# Reading a minibinder interface, mutation by mutation

The target was an Ig-like domain-containing protein from an unclassified Aquabacterium: MSDILFWHNSEVLHVIPPDEDNQAARITFSAAAVERAGMPGFLKPVELVLVQARLTGPVSSCMGSISEGSCRVGSGMVRQLTLPWVSDGAVQLTLQFHNGSTLLIEAASAHCVPGPDTRFIESYAC

The starting design was a helical minibinder of 92 residues: PSREERRVRRLFRRVLRRQERKIEDYYDYFLSNHGLSDESARRRFISLIRDFAERFYSFYRRIKKRYGGDIDLDEYVDEFREYADRIIDDLR

The two are predicted to dock like this:
């Protein structure tokens, strides 16, 4: 049984950029839109980690609902993430937020692994 | 009020409080990272508030359609609207 994460309608609380001590960027979802065994819902909390990341865009305004996302791993497009997810190559992620912000992230790799505290919430909750 | 009406009102109230807590978390993060002189950031945050408000109103419409009848939820919708409007006005 696996959760499938979609970009559209996932909610981002904030994006933590890399700094001199940590080369990973982190996208913290307040609610990640998922499907579990055909059941739509949300996972919270969950985090996407992008290793050796470079970010383009108004990072601190990249919050709220995602209107559109595209993810390229190597030469292939990844439309959705089967969780737990680990990229098998370099990642180019573009996120458009309903608030008008656009974020581009280029990273050597990425992963999204729900933690022990992550909960599934049925779709009406959001 | 019927048992069903009480259950629906309790559900709606729970969702309302969750939306308010969510907006507070986003607002705290916004204030941590932006001065109020940053017009572009303010506009983007206002857009975020409006998006969350529309999702809440969509939920309200679904509840009203599903359960029908005279379930009065207007008090909660008005509470949320006033809350969201206050934040937007502060950022304008």
């Amino acid at each position: 049984m696996s959760d499938i994460l979609f970009w559209h309608n996932s909610e981002v609380l904030h994006v933590i950029p890399p700094d001199e001590d940590n080369q990973a960027a982190r996208i913290t979802f307040s609610a990640a839109a998922v499907e579990r065994a055909g059941m739509p819902g949300f996972l919270k909390p969950v985090e996407l980690v992008l290793v050796q990341a470079r970010l383009t865009g108004p990072v601190s305004s990249c919050m709220g609902s995602i209107s559109e996302g595209s993810c390229r791993v190597g030469s292939g497009m990844v439309r959705q993430l089967t969780l737990p997810w680990v990229s098998d190559g370099a990642v180019q992620l573009t996120l458009q937020f309903h608030n008008g912000s656009t974020l581009l992230i280029e990273a050597a790799s990425a992963h999204c692994v729900p933690g022990p505290d992550t909960r599934f919430i049925e779709s009406y909750a959001c | 009020p019927s048992r069903e009406e009480r259950r629906v009102r309790r559900l709606f109230r729970r969702v309302l409080r969750r939306q308010e807590r969510k907006i507070e978390d986003y607002y705290d993060y916004f204030l941590s990272n932006h001065g109020l002189s940053d017009e572009s950031a303010r506009r983007r945050f206002i857009s975020l508030i409006r998006d969350f408000a529309e999702r809440f109103y969509s939920f309200y419409r679904r509840i009203k359609k599903r359960y029908g009848g005279d379930i009065d939820l207007d008090e909660y919708v008005d509470e949320f609207r006033e809350y969201a409007d206050r934040i937007i006005d502060d950022l304008r």

The site on the target combined strand residues, including E11, V12, L13, H14, S30 and S65, with helical S60 and S61 and loop residues such as M63, G64, N99 and Y124. The binder met it with its first two helices.

All structures and outcomes here were computed, not measured. Each variant was built on the best design so far, called the parent, and every mutation was in the binder.

## Variant 1: R18G/A41I/R55E

Binder R18 hydrogen-bonded to the backbone of target A125, A41 grazed target S61, and R55 formed a salt bridge with target E11 and a hydrogen bond with S65. Put simply, these mutations made the binder stick less tightly in the prediction. No reliable pose emerged. Glutamate may have repelled E11, and glycine may have loosened the first helix.

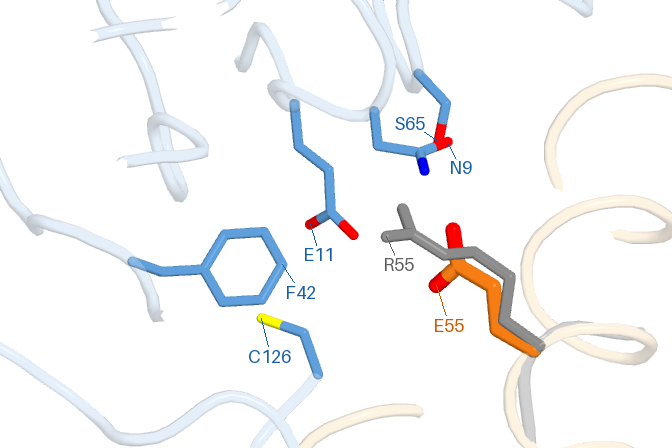
R55E overlaid on the parent's pose, with the old side chain gray, the new one orange, and target N9, E11 and S65 blue. Throughout, dashed lines are the polar contacts of just the one model drawn; the description keeps to bonds found in a majority of the models.

## Variant 2: R44A/F59N

On the second helix, R44 rested against target P58 and N99, and F59 against target Y124. With R44A/F59N, the modelled complex seemed more loosely bound. Its geometry was uncertain, but both replacements shortened large side chains and could have cost packing surface.

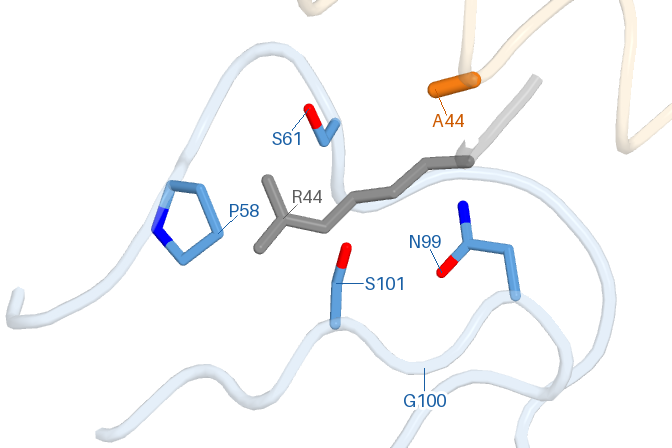
R44A beside target P58, S61 and N99.

## Variant 3: R44A/F52D

The same truncation of R44 was paired with a change at F52, which lay against target E11 and G64. With this pair included, the binder was predicted to underperform the parent. It could not be placed with confidence. Aspartate plausibly fitted poorly where an aromatic ring had covered the target's backbone beside an acidic residue.

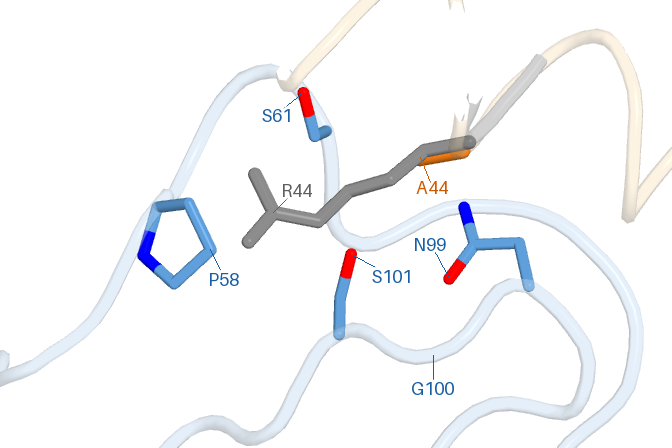
R44A overlaid on the parent's pose, near target P58, S61 and N99.

## Variant 4: D51Q/R55F/F59W

Binder D51 and R55 both hydrogen-bonded to target S65. D51 also touched target H98, R55 paired with target E11, and F59 met target Y124. Under these mutations, predicted affinity went down. The pose was unresolved, though phenylalanine could supply neither arginine's charge nor its side-chain hydrogen bonds.

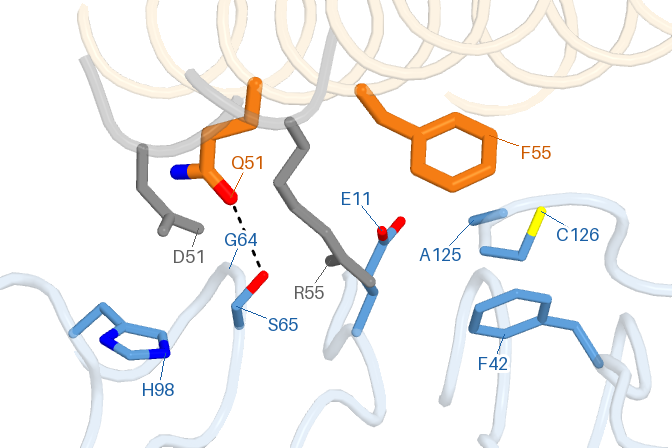
R55F and D51Q with target E11, S65 and H98.

## Variant 5: D25R/Y29V/Y57A

On the first helix, D25 brushed target L13 and Y29 leaned on target H14 and M63. Y57, on the second, had no consistent partner. Predicted binding after these mutations was much stronger, and this variant became the parent.

V29 kept tyrosine's contacts and added target L13, R25 still only brushed L13, and binder N33 gained a hydrogen bond to the backbone of target S60. Compact valine may have seated the helix better on this hydrophobic patch, although its contribution was not isolated.

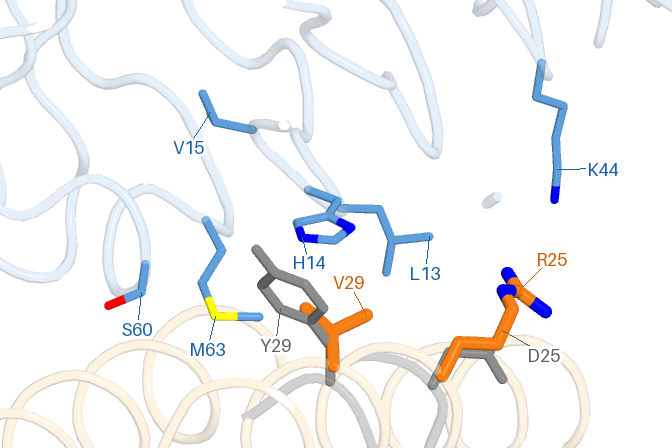
Y29V and D25R with target L13, H14 and M63.

## Variant 6: L48V/F59L

Binder L48 covered target M63 and G64, while F59 touched target Y124. The binder carrying L48V/F59L outperformed the parent in predicted binding, so both mutations were kept.

V48 held M63 and G64 and also reached target N99, whereas L59 merely skimmed target S123. Binder R44 picked up target S61, and N33 lost its backbone hydrogen bond. Smaller hydrophobic side chains perhaps let the second helix settle more comfortably against the loops.

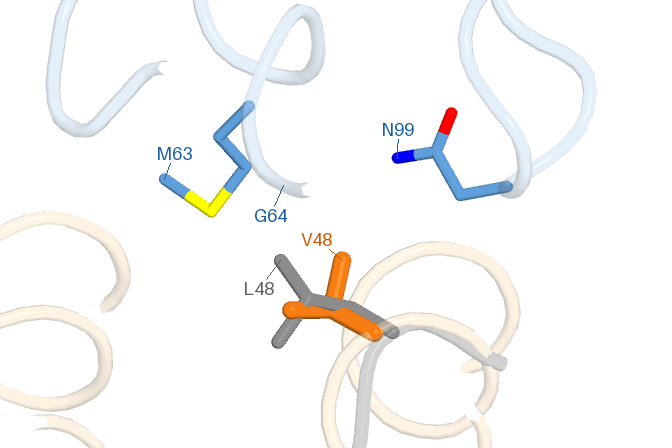
L48V with target M63, G64 and N99.

## Variant 7: K22R/N33T/L59E

Binder K22 formed a salt bridge with target E11, N33 touched target S60, and L59 lay just within reach of target S123. Put simply, the three mutations weakened the predicted grip.

R22 kept the bridge and hydrogen-bonded to target Y124, T33 stayed on S60, and E59 hydrogen-bonded to S123. Binder Y26, however, lost target G64. The contacts did not readily explain the decline, though exposed hydrogen bonds often earn little because they replace bonds to water.

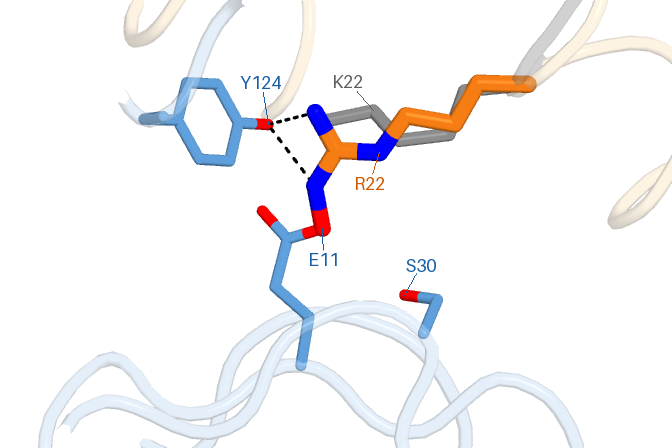
K22R with target E11, S30 and Y124.

## Variant 8: N33Q/R55Q

Binder N33 sat against target S60, while R55 engaged target E11, S65 and the N9 backbone. With N33Q/R55Q, the modelled complex seemed about as tightly bound, and the parent was retained.

Q55 kept only the S65 bond, but Q33 hydrogen-bonded to target H14 and the S60 backbone. Binder D51 switched its hydrogen bond from S65 to target H98. Gains at one position may have offset losses at the other; in this setting the R55 salt bridge was dispensable.

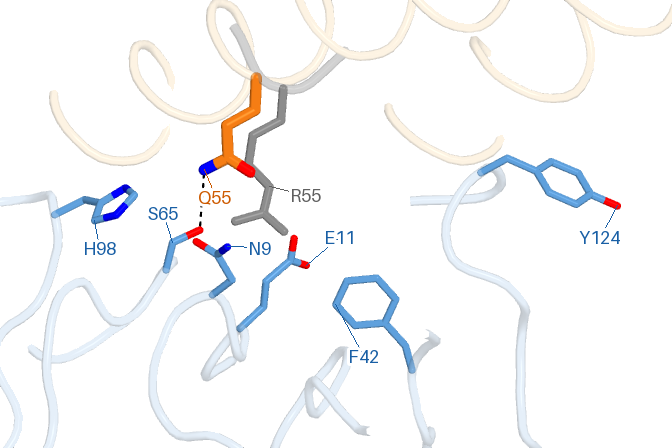
R55Q with target N9, E11, S65 and H98.

## Variant 9: K22L/R44N/F45L

Binder K22 paired with target E11, R44 lay along target S61 and N99, and F45 pressed on target M63. With these mutations included, the binder was expected to fall far short of the parent. No trustworthy pose was found. Losing a salt bridge while trimming two packing residues may have undermined both helices' hold.

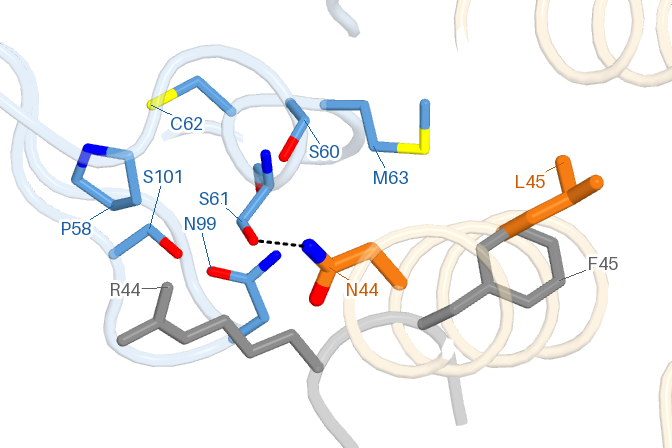
R44N and F45L with target S61, M63 and N99.

## Variant 10: N33T/V48M

Binder N33 touched target S60, and V48 nestled against target M63, G64 and N99. Under N33T/V48M, computed affinity went down.

T33 only grazed target H14 and S60, and M48 lost N99. Farther along, binder D51 lost its bond to target S65, and F52 left target E11. As with the earlier leucine, a longer side chain at position 48 may have fitted less well than valine, though threonine could have shared the blame.

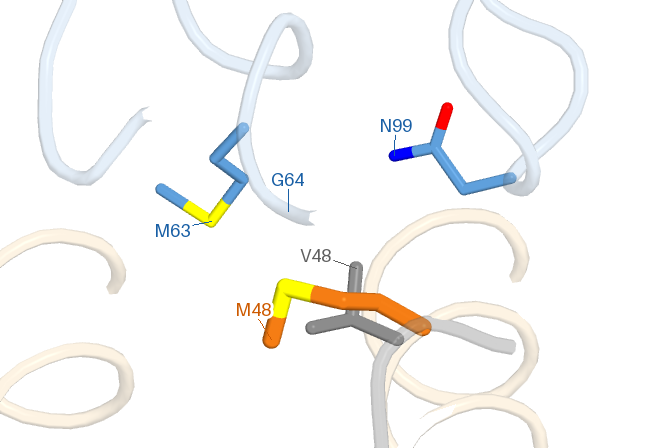
V48M with target M63, G64 and N99.

## Variant 11: H34D/R44L/F52S

Binder H34 hydrogen-bonded to target S60, R44 contacted target S61 and N99, and F52 rested on target E11. Predicted binding after these mutations was much weaker. The pose was too uncertain to read, but shrinking three interface side chains at once probably removed useful surface.

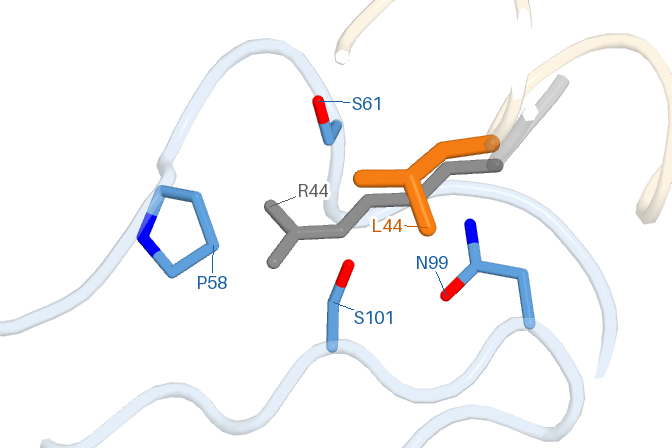
R44L with target P58, S61 and N99.

## Variant 12: Y26L/N33E

Binder Y26 lay among target V12, L13, S30 and M63, hydrogen-bonding to S30 and the V12 backbone. N33 touched target S60. The binder carrying Y26L/N33E greatly underperformed the parent in predicted binding.

L26 retained only L13 and M63, while E33 added a hydrogen bond to target H14. Binder V48 and R55 also shed contacts. Leucine lacks tyrosine's reach and hydroxyl group, a likely source of the loss.

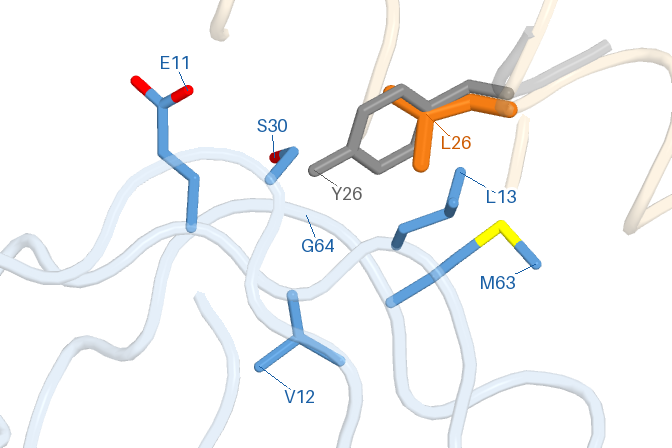
Y26L with target V12, L13, S30 and M63.

## Variant 13: L11R/H34S/R66K

Binder H34 hydrogen-bonded to both the side chain and backbone of target S60, while L11 and R66 had no persistent target contact in this parent. Put simply, these mutations tightened predicted binding, and all three were carried forward.

S34 only skimmed S60, and R11 brushed target C126. However, binder F30 now met target M63, and N33 regained its bond to the S60 backbone. A small residue at position 34 may have made room for its neighbours, but the mutations were not tested separately.

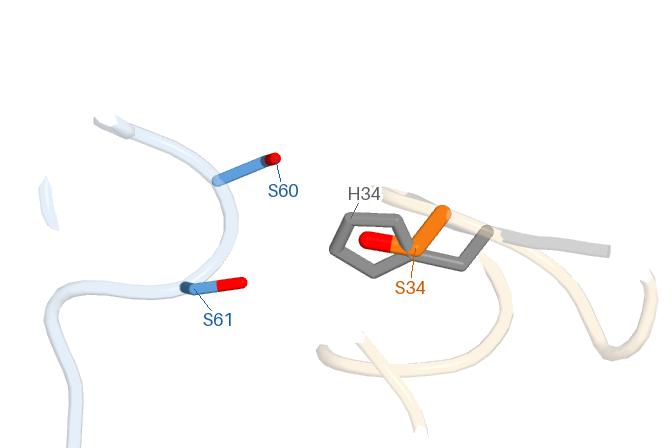
H34S with target S60 and S61.

## Variant 14: R44L/R62F/I63Q

Binder R44 leaned on target S61 and N99, whereas R62 and I63, later in the same helix, made no lasting contact. With these mutations, the modelled complex seemed far more loosely bound. No dependable pose remained. Losing arginine's fit or disturbing the binder's own packing at I63 could have contributed.

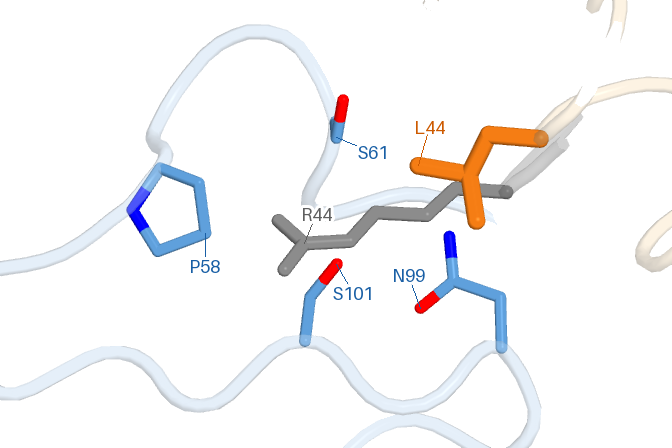
R44L overlaid on the parent's pose, beside target P58, S61 and N99.

## Variant 15: F12M/S47A/R86G

Binder S47 touched target N99, while F12 and R86 lay outside the regular interface. With these mutations included, the binder was predicted to track the parent closely, and they were not adopted. A47 still touched N99, suggesting that this contact did not need serine's hydroxyl.

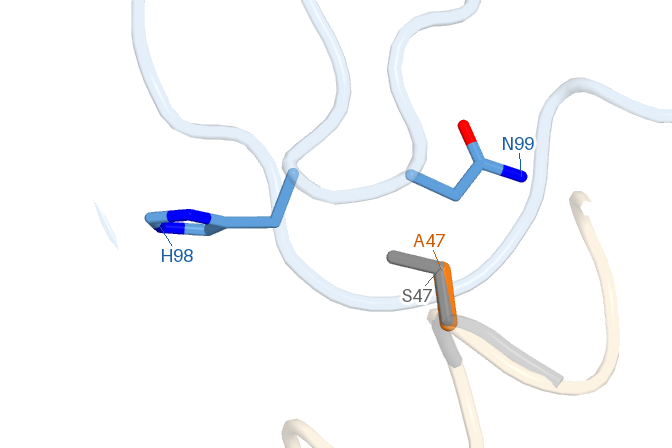
S47A with target H98 and N99.

## Variant 16: R44L/D90K

Binder R44 met target S61 and N99, and D90, on the third helix, had no stable target partner. Under R44L/D90K, predicted affinity dropped sharply.

The pose shifted, placing L44 against target P84, V86 and V113, and binder F30 lost target M63. Leucine may have favored another hydrophobic patch in this combination, though the charge reversal at position 90 could also have mattered.

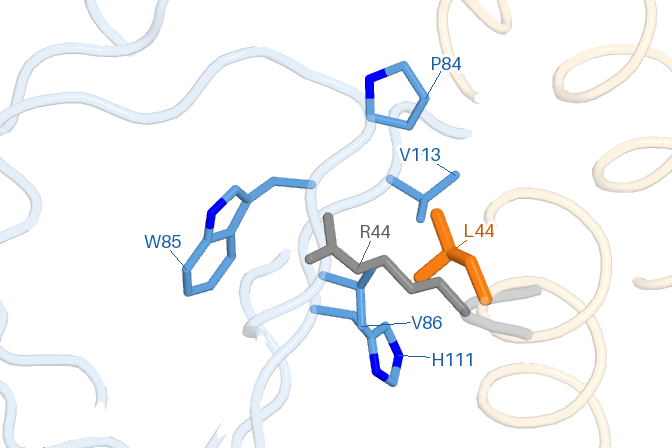
R44L with target P84, V86 and V113, the parent overlaid on the variant's pose.

## Variant 17: N33H/R44L/R62F

Binder N33 hydrogen-bonded to the backbone of target S60, R44 contacted target S61 and N99, and R62 had no regular partner. Computed binding after these mutations was weaker.

H33 touched target H14 and S60 without that hydrogen bond, and binder F30 lost target M63. L44 kept both of arginine's partners, so leucine did not inevitably displace the binder. The cost here may have arisen partly around position 33.

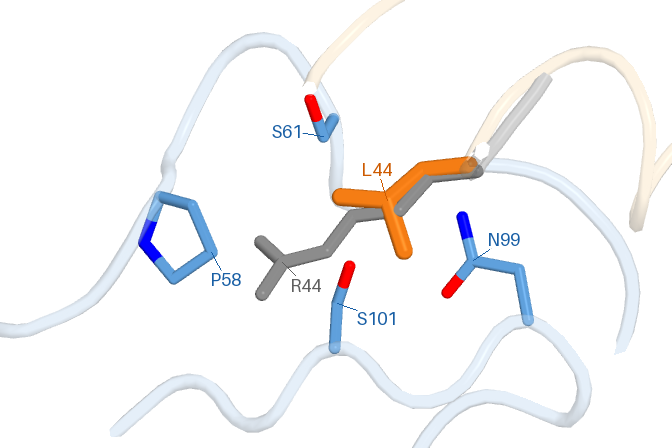
R44L beside target P58, S61, N99 and S101.

## Variant 18: K22H/Y26L

Binder K22 paired with target E11, while Y26 hydrogen-bonded to target S30 and the backbones of V12 and L13. The binder carrying K22H/Y26L fell far below the parent in predicted binding.

H22 replaced the salt bridge with hydrogen bonds to E11 and S30, and L26 again kept only packing against target L13 and M63. The repeated loss pointed toward tyrosine's polar anchoring, although Y26L was never tested alone.

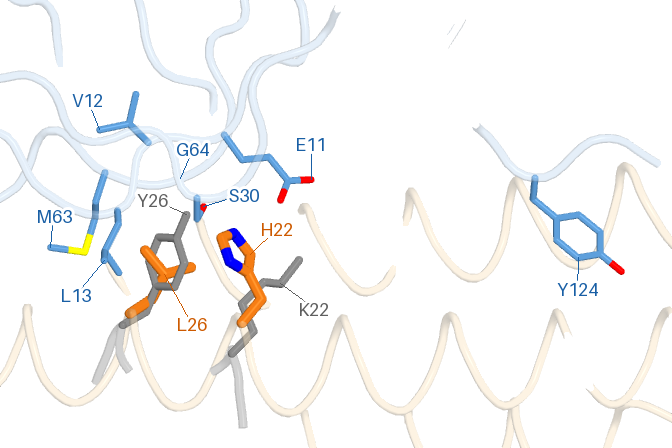
Y26L and K22H with target E11, V12, L13, S30 and M63.

## The final design

The best design was variant 13, predicted to bind far better than the start and modelled with a confident interface. It combined D25R/Y29V/Y57A, L48V/F59L and L11R/H34S/R66K.

Its sequence was: PSREERRVRRRFRRVLRRQERKIERYYDVFLSNSGLSDESARRRFISVIRDFAERFASLYRRIKKKYGGDIDLDEYVDEFREYADRIIDDLR

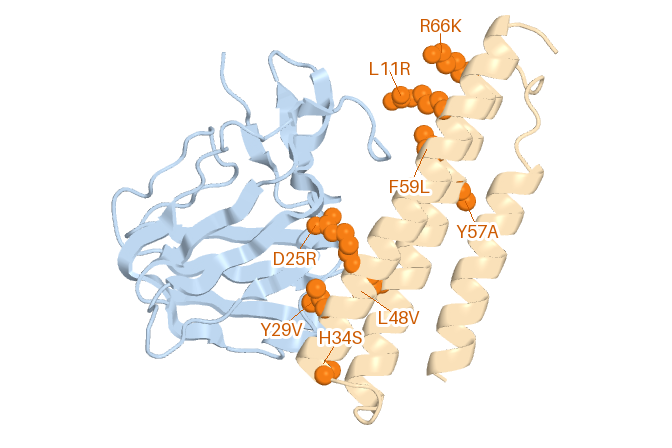
The final complex, with the target pale blue, the binder pale orange, and side chains that differ from the start as orange spheres.

## What this target wants from a binder

The predictions favored a hydrophobic centre around target L13 and M63, covered by aromatic binder residues Y26, F30 and F45 and compact valines at 29 and 48. Tyrosine appeared especially suited to position 26, where it both packed and hydrogen-bonded to the target's strands. Every improvement included a smaller interface side chain, at 29, 48 or 34, though always alongside other mutations.

Around that centre, the favored design faced target E11 with positive K22 and R55 and the ring of F52. It hydrogen-bonded to target S65 through D51 and R55, and to target S60 through N33, while R44 lay along target S61 and N99. Alanine was tolerated at binder position 47, as was glutamine at 55 when paired with glutamine at 33.

The predictions argued against leucine at 26, longer side chains at 48, small polar residues at 52 and acidic residues facing target E11. Every variant that replaced R44 or K22 also fared worse. Because these mutations came in combinations, each warning remains an inference.